# Tuning a minibinder against a discoidin domain-containing protein

The target is a discoidin domain-containing protein from a Chloroflexota bacterium.

Target sequence: MIQGEWKDAVIEKDGTVSAEVDLGRAYDTLIVIIPTIDEASVNVQVAEKTGGTFQDLYLTSLTDGDDDKPITTAGTGGATWTVPIGGFQFIKIKTSAAQTTAAVTFRVCGVRS

Starting binder sequence: MSRYSEYYENPYYRELKRQLLEQAEQQGQQIQQMGPEEFFRYLKRLLRQGKLSPQQRRYFQMFRGFYREQAKA

Folding the sequences together gives this model.
């Protein structure tokens, strides 16, 4: 079990997405500590390269239908969230609604089995 | 039509299709003729069967994000 360094993912006041976080290497799992935030769902974006295109992370349905679901959680605050990130190194944290009260700092680290 | 042209320019879609055509030569014509929706379902089947490499799984994740954005348009 390898656990990476804890890093900040900051969504600025009035924002919905953090700057890119470089986890330093590829990881299978992300641990996210969610602070108190304005009411919103929280999801993770991933990229193959620093400065590259970021895409929302989805769970792939086991059926043939087009019923994949985004990996999200409620952002009521004070929760630890564990997310499978499939070997990506570059991530962003995103909220479904703008954070109008203040900038919010998520703490994140990667875990590899 | 212009919607489908963006799929053909997506680097993850292109690389996945290229790799799978090389890996499944006897099925190459069938894969080549698949549109983006059919190819997405094919990738899901391969994922469920454990037939995608780690890189192919990451590329599929990138393509899935793009696919979902196009489906909302």
């Amino acid at each position: 079990m390898i656990q990476g360094e804890w890093k900040d993912a900051v969504i600025e006041k009035d924002g919905t997405v953090s700057a890119e976080v470089d986890l330093g290497r590829a990881y299978d799992t992300l641990i996210v500590i969610i602070p108190t935030i304005d009411e919103a769902s929280v999801n993770v974006q991933v990229a193959e390269k620093t400065g590259g295109t970021f895409q929302d992370l989805y769970l792939t349905s086991l059926t043939d239908g087009d019923d994949d679901k985004p990996i999200t959680t409620a952002g009521t605050g004070g929760a630890t969230w564990t997310v499978p990130i499939g070997g990506f190194q570059f991530i962003k944290i995103k909220t479904s609604a703008a954070q109008t009260t203040a900038a919010v700092t998520f703490r994140v680290c990667g875990v590899r089995s | 039509m212009s919607r489908y042209s963006e799929y053909y320019e997506n680097p993850y879609y292109r690389e996945l299709k290229r790799q799978l055509l090389e890996q499944a030569e006897q099925q190459g014509q069938q894969i080549q003729q698949m549109g983006p929706e059919e190819f997405f379902r094919y990738l899901k089947r391969l994922l469920r069967q454990g037939k995608l490499s780690p890189q192919q799984r990451r590329y599929f994740q990138m393509f899935r994000g793009f696919y979902r954005e196009q489906a909302k348009a």

All structures and changes in binding described here are computed predictions, and none has been checked by experiment.

## Helix 4 and the target's loops

What happens when the binder changes from Y to V at position 59?

Prediction: The mutation is predicted to diminish binding, so the starting sequence remains the working design. Binder Y59, on helix 4, rests against target E48. With valine, the binder cannot be placed reliably, perhaps because the short, branched side chain cannot cover the surface that the ring does.

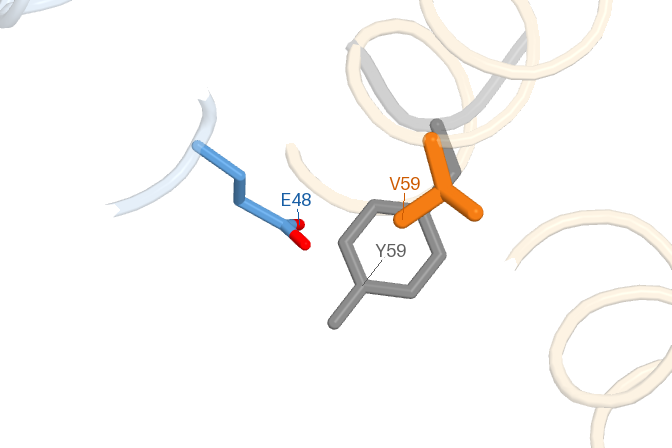
Y to V at binder position 59, with the old side chain in gray, the new one in orange and target E48 in blue. Throughout, dashed lines are the polar contacts of just the one model drawn; the description keeps to bonds found in a majority of the models.

What does E to N at position 69 do?

Prediction: The modelled interface deteriorates, and the mutation is dropped. Binder E69 only grazes target Q55. Asparagine is shorter and uncharged, but the variant has no dependable bound structure, and so faint an original contact does not explain the loss.

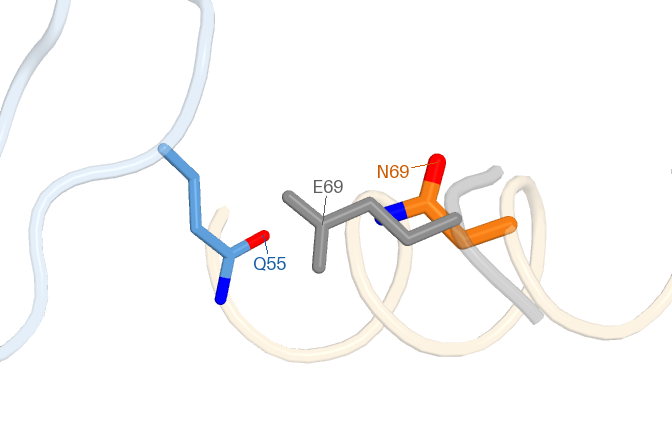
E to N at binder position 69, shown with target Q55.

How does the binder respond to R to K at position 68?

Prediction: It is more likely to bind, by the model, and K68 enters the working design. Binder R68 lies against target Y58 and D68 and forms a salt bridge with the latter. Lysine keeps the positive charge but only the contact with Y58. Its slimmer tip may fit more easily here, though the contacts alone do not account for the gain.

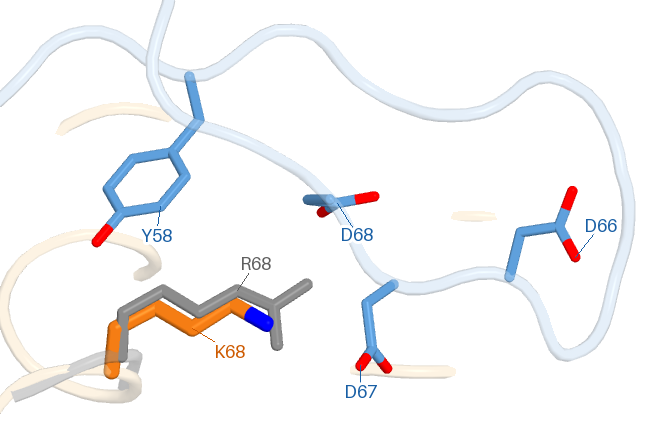
R to K at binder position 68, with target Y58, D66, D67 and D68.

What follows from Y to K at position 59?

Prediction: The modelled interface deteriorates sharply, and the working design keeps Y59. Lysine could in principle pair with target E48, which the tyrosine leans on, yet no trustworthy placement emerges. Together with the valine result, this suggests that the broad ring supplies something that neither a small hydrophobic group nor a positive charge replaces.

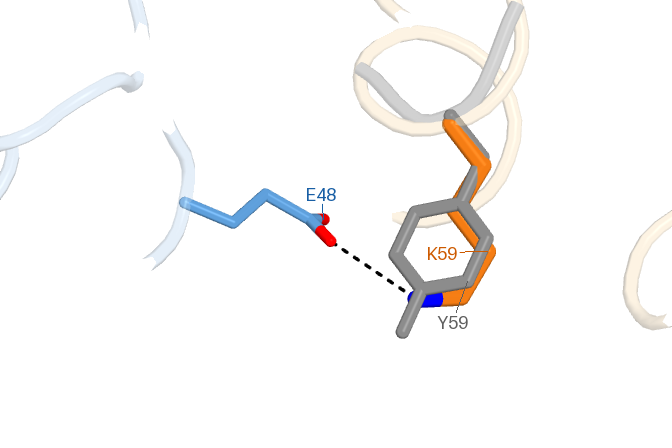
Y to K at binder position 59, beside target E48.

What is the effect of R to Q at position 64?

Prediction: Modelled binding is essentially unchanged, and R64 stays. This binder arginine touches target Y58 and D68, hydrogen bonds to T60 and the Y58 backbone, and forms a salt bridge with D68. Glutamine still touches Y58 and hydrogen bonds to T60 and D68. Meanwhile binder K68 picks up a salt bridge to target D68, which may make up for the missing charge.

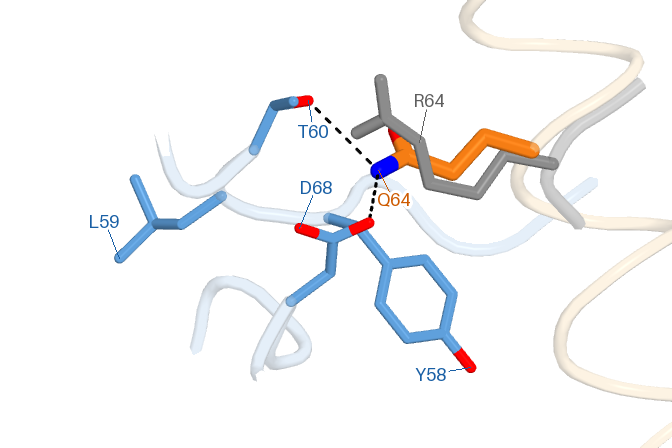
R to Q at binder position 64, with target Y58, L59, T60 and D68.

## Helix 2 and target E48

How does Y to L at position 12 fare?

Prediction: This step is predicted to diminish binding greatly and is not carried forward. Binder Y12, on helix 2, sits against target E48, as binder Y59 does. The leucine variant has no convincing bound arrangement, which suggests that hydrophobic bulk alone cannot stand in for the flat ring and its hydroxyl.

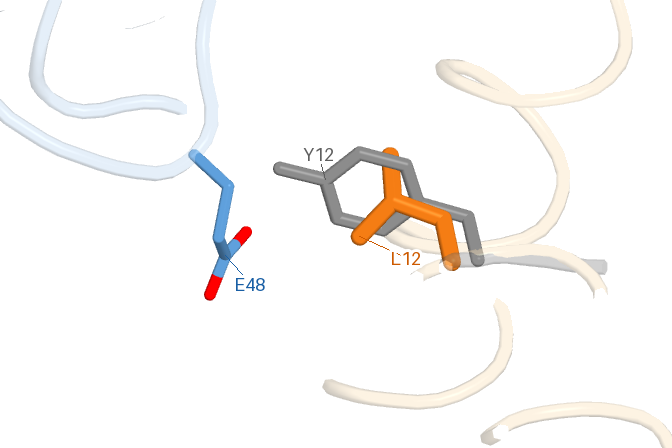
Y to L at binder position 12, beside target E48.

What about Y to W at position 12?

Prediction: The variant is less likely to bind, by the model, so Y12 remains. Tryptophan keeps the contact with target E48, adds a hydrogen bond to it and reaches target T53. However, binder R58 loses both its packing and its salt bridge with E48. The larger ring may gain its contacts at the expense of a more valuable one.

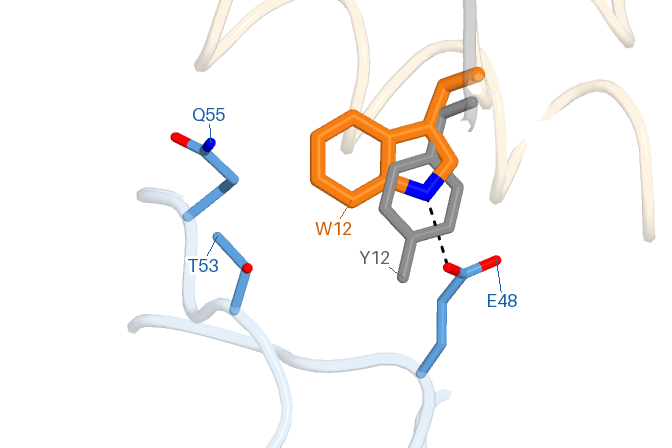
Y to W at binder position 12, with target E48, T53 and Q55.

## The target loop from Y58 to D68

What comes of combining F to L at position 40 with L to F at position 47?

Prediction: The pair is predicted to boost binding, and both helix 3 mutations join the working design. Binder F40 only brushes target D68, and L40 has no lasting target contact. At position 47, leucine touches target T60, whereas phenylalanine spans T60 and L62. Covering more hydrophobic surface is a plausible benefit, but this step cannot assign the credit to either mutation alone.

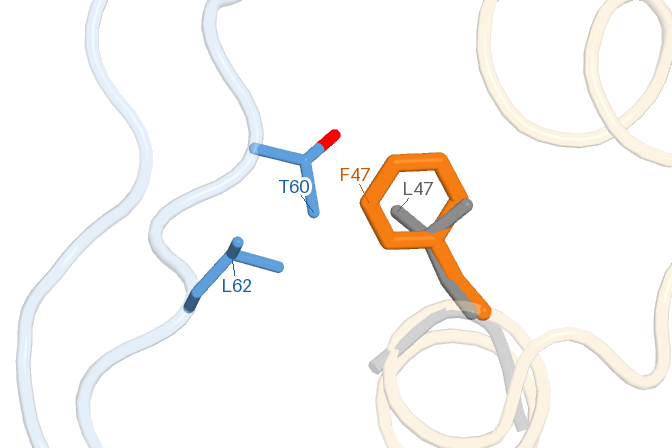
L to F at binder position 47, with target T60 and L62.

What does R to H at position 64 bring?

Prediction: By the model, the binder becomes far less likely to bind, and the mutation is discarded. Histidine keeps the hydrogen bond to target T60 but gives up arginine's contacts with Y58 and D68, turning to D67. Binder K44 also switches its salt bridge from target D68 to D67. A shorter, mostly neutral side chain seems to hold this acidic loop in a less favorable arrangement.

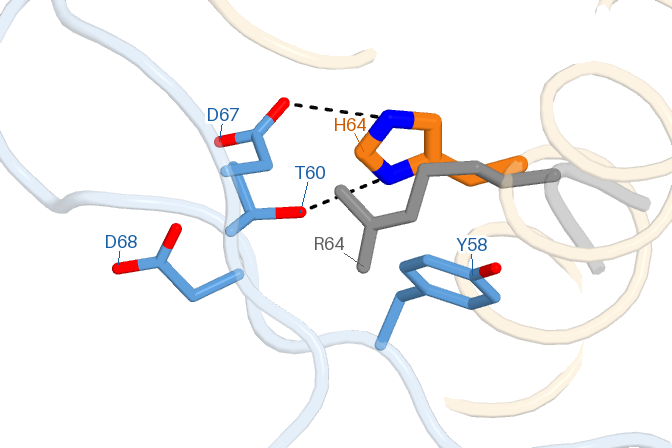
R to H at binder position 64, with target Y58, T60, D67 and D68.

How does K to H at position 68 compare?

Prediction: The modelled interface holds about level, and the working design retains K68. Lysine and histidine both lie against target Y58, so that contact may matter more here than a full positive charge.

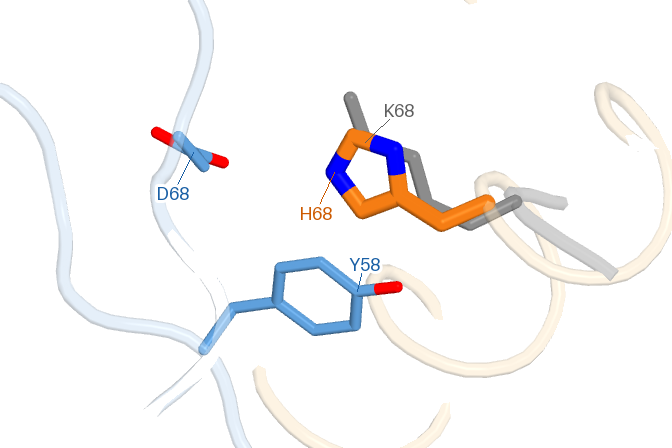
K to H at binder position 68, with target Y58 and D68.

## Around target E48 and T60

What happens with Y to K at position 12 plus K to R at position 72?

Prediction: Together they are predicted to diminish binding severely, and neither is kept. Beforehand, binder Y12 touches target E48, while binder K72 on helix 4 makes no consistent target contact. Afterwards, the binder's placement is uncertain. Losing the tyrosine is the likelier cause, given the other results at position 12, but the two mutations are not tested separately.

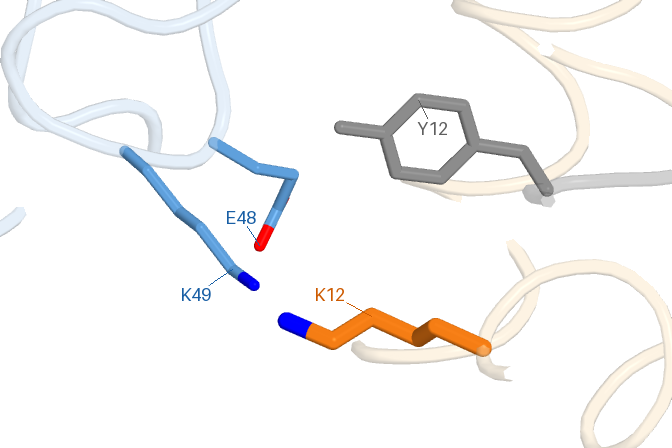
Y to K at binder position 12, with the variant overlaid on the earlier design's pose beside target E48 and K49.

What does R to Q at position 64 do now that the binder carries L40 and F47?

Prediction: This time the modelled interface deteriorates, and R64 stays. Glutamine still hydrogen bonds to target T60, but leaves Y58 and D68 for D67. Binder K44 again moves its salt bridge from target D68 to D67. In the earlier step glutamine keeps hold of D68, which may explain why the same mutation is tolerated in one background and costly in another.

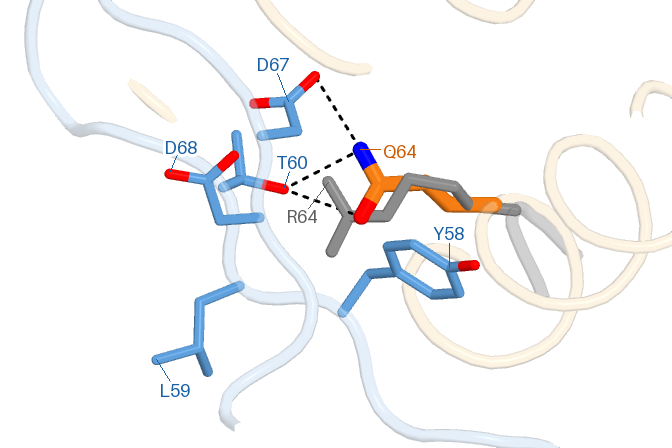
R to Q at binder position 64, with target Y58, L59, T60, D67 and D68.

Where does F to N at position 47 lead?

Prediction: The model finds this variant less likely to bind, so F47 is retained. The phenylalanine ring covers target T60 and L62, while the small, polar asparagine scarcely reaches T60. Binder K44 also loses its salt bridge to target D68. A large nonpolar side chain appears to suit this patch and may steady the neighboring contacts.

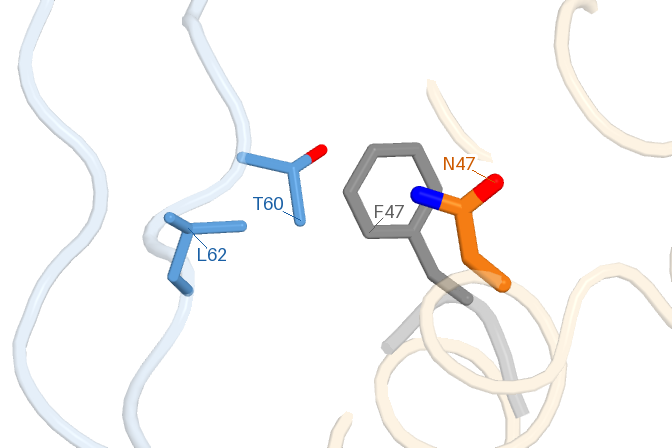
F to N at binder position 47, with target T60 and L62.

## Helices 3 and 4 along target Q55 to D68

What is the result of G to A at position 65?

Prediction: Expected binding stays much the same, and the working design keeps G65. This helix 4 glycine only skims target Q55 and Y58, and alanine's methyl group settles against both. Yet binder F66 loses its backbone hydrogen bond to target Q55, and binder R64 comes away from target Y58. The gains and losses may cancel.

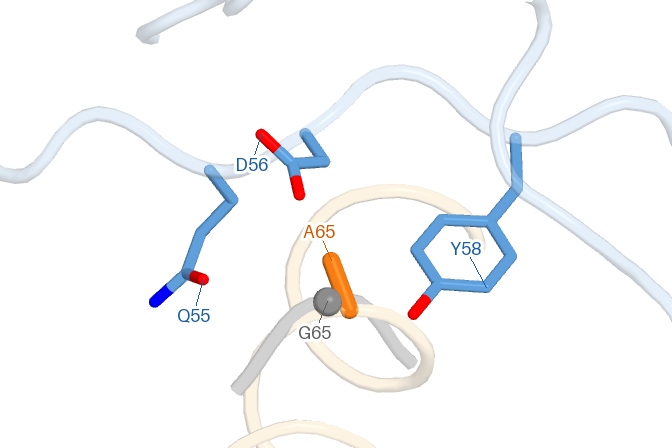
G to A at binder position 65, with target Q55, D56 and Y58.

How does R to I at position 48 play out?

Prediction: The modelled interface improves, and I48 becomes part of the working design. On helix 3, binder R48 touches target L62 and D64, with a salt bridge to D64 and a hydrogen bond to the T63 backbone. Isoleucine keeps only the packing, while binder K44 takes over the bond to T63. A compact hydrophobic side chain may suit L62 better, and the lost salt bridge may be worth little if it is exposed to water.

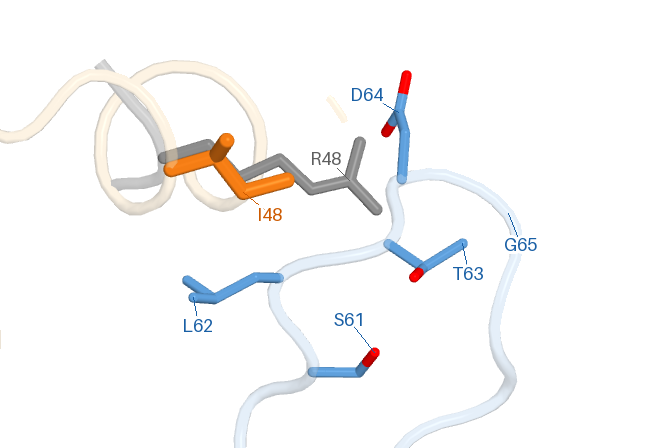
R to I at binder position 48, with target S61, L62, T63, D64 and G65.

What follows from R to L at position 64?

Prediction: The mutation is predicted to diminish binding and is set aside. Leucine touches target Y58 and D67 but cannot reproduce arginine's hydrogen bond to T60 or its salt bridge to D68. Binder K44 trades target D68 for D67, and binder F47 loses target L62. This site seems to need polar reach as well as packing.

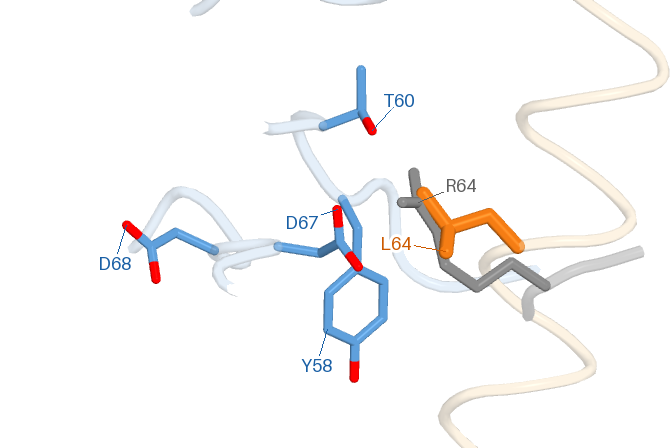
R to L at binder position 64, with target Y58, T60, D67 and D68.

## The whole interface

The best design carries F to L at position 40, L to F at position 47, R to I at position 48 and R to K at position 68. By the model, it is far more likely to bind than the starting binder, and its interface is predicted with confidence.

Final binder sequence: MSRYSEYYENPYYRELKRQLLEQAEQQGQQIQQMGPEEFLRYLKRLFIQGKLSPQQRRYFQMFRGFYKEQAKA

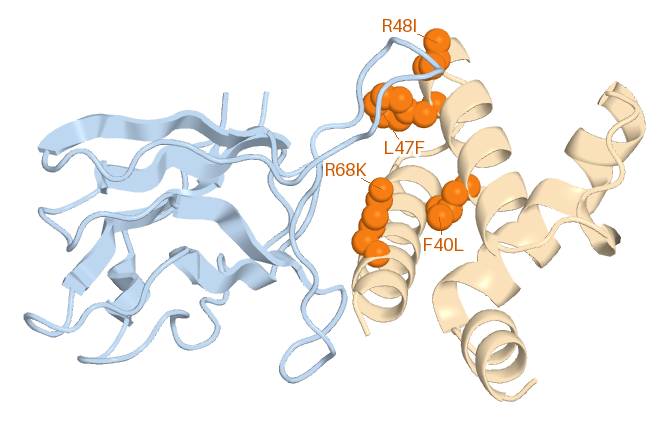
The final complex, with the target in pale blue, the binder in pale orange and side chains that differ from the start as orange spheres.

What does this target want from a binder?

Around target E48, the predictions favor tyrosines at binder positions 12 and 59, with room for the salt bridge from binder R58. Nearby, binder Q61 and M62 lie against target F88 and its neighbors, although no step tests them.

Along target T60 and L62, the predictions favor hydrophobic side chains: phenylalanine at binder position 47 and isoleucine at 48. For the acidic end of that loop, they favor binder R64 reaching target T60 and D68, with binder K44 also paired to D68. At binder position 68, against target Y58, lysine is preferred to arginine, and histidine does about as well as lysine.

The predictions argue against replacing either tyrosine, even with a larger ring, and against asparagine at binder position 47 or 69. They also disfavor histidine or leucine at position 64, where glutamine is at best neutral. A recurring warning sign is binder K44 trading target D68 for D67: every variant that does so is predicted to bind less well.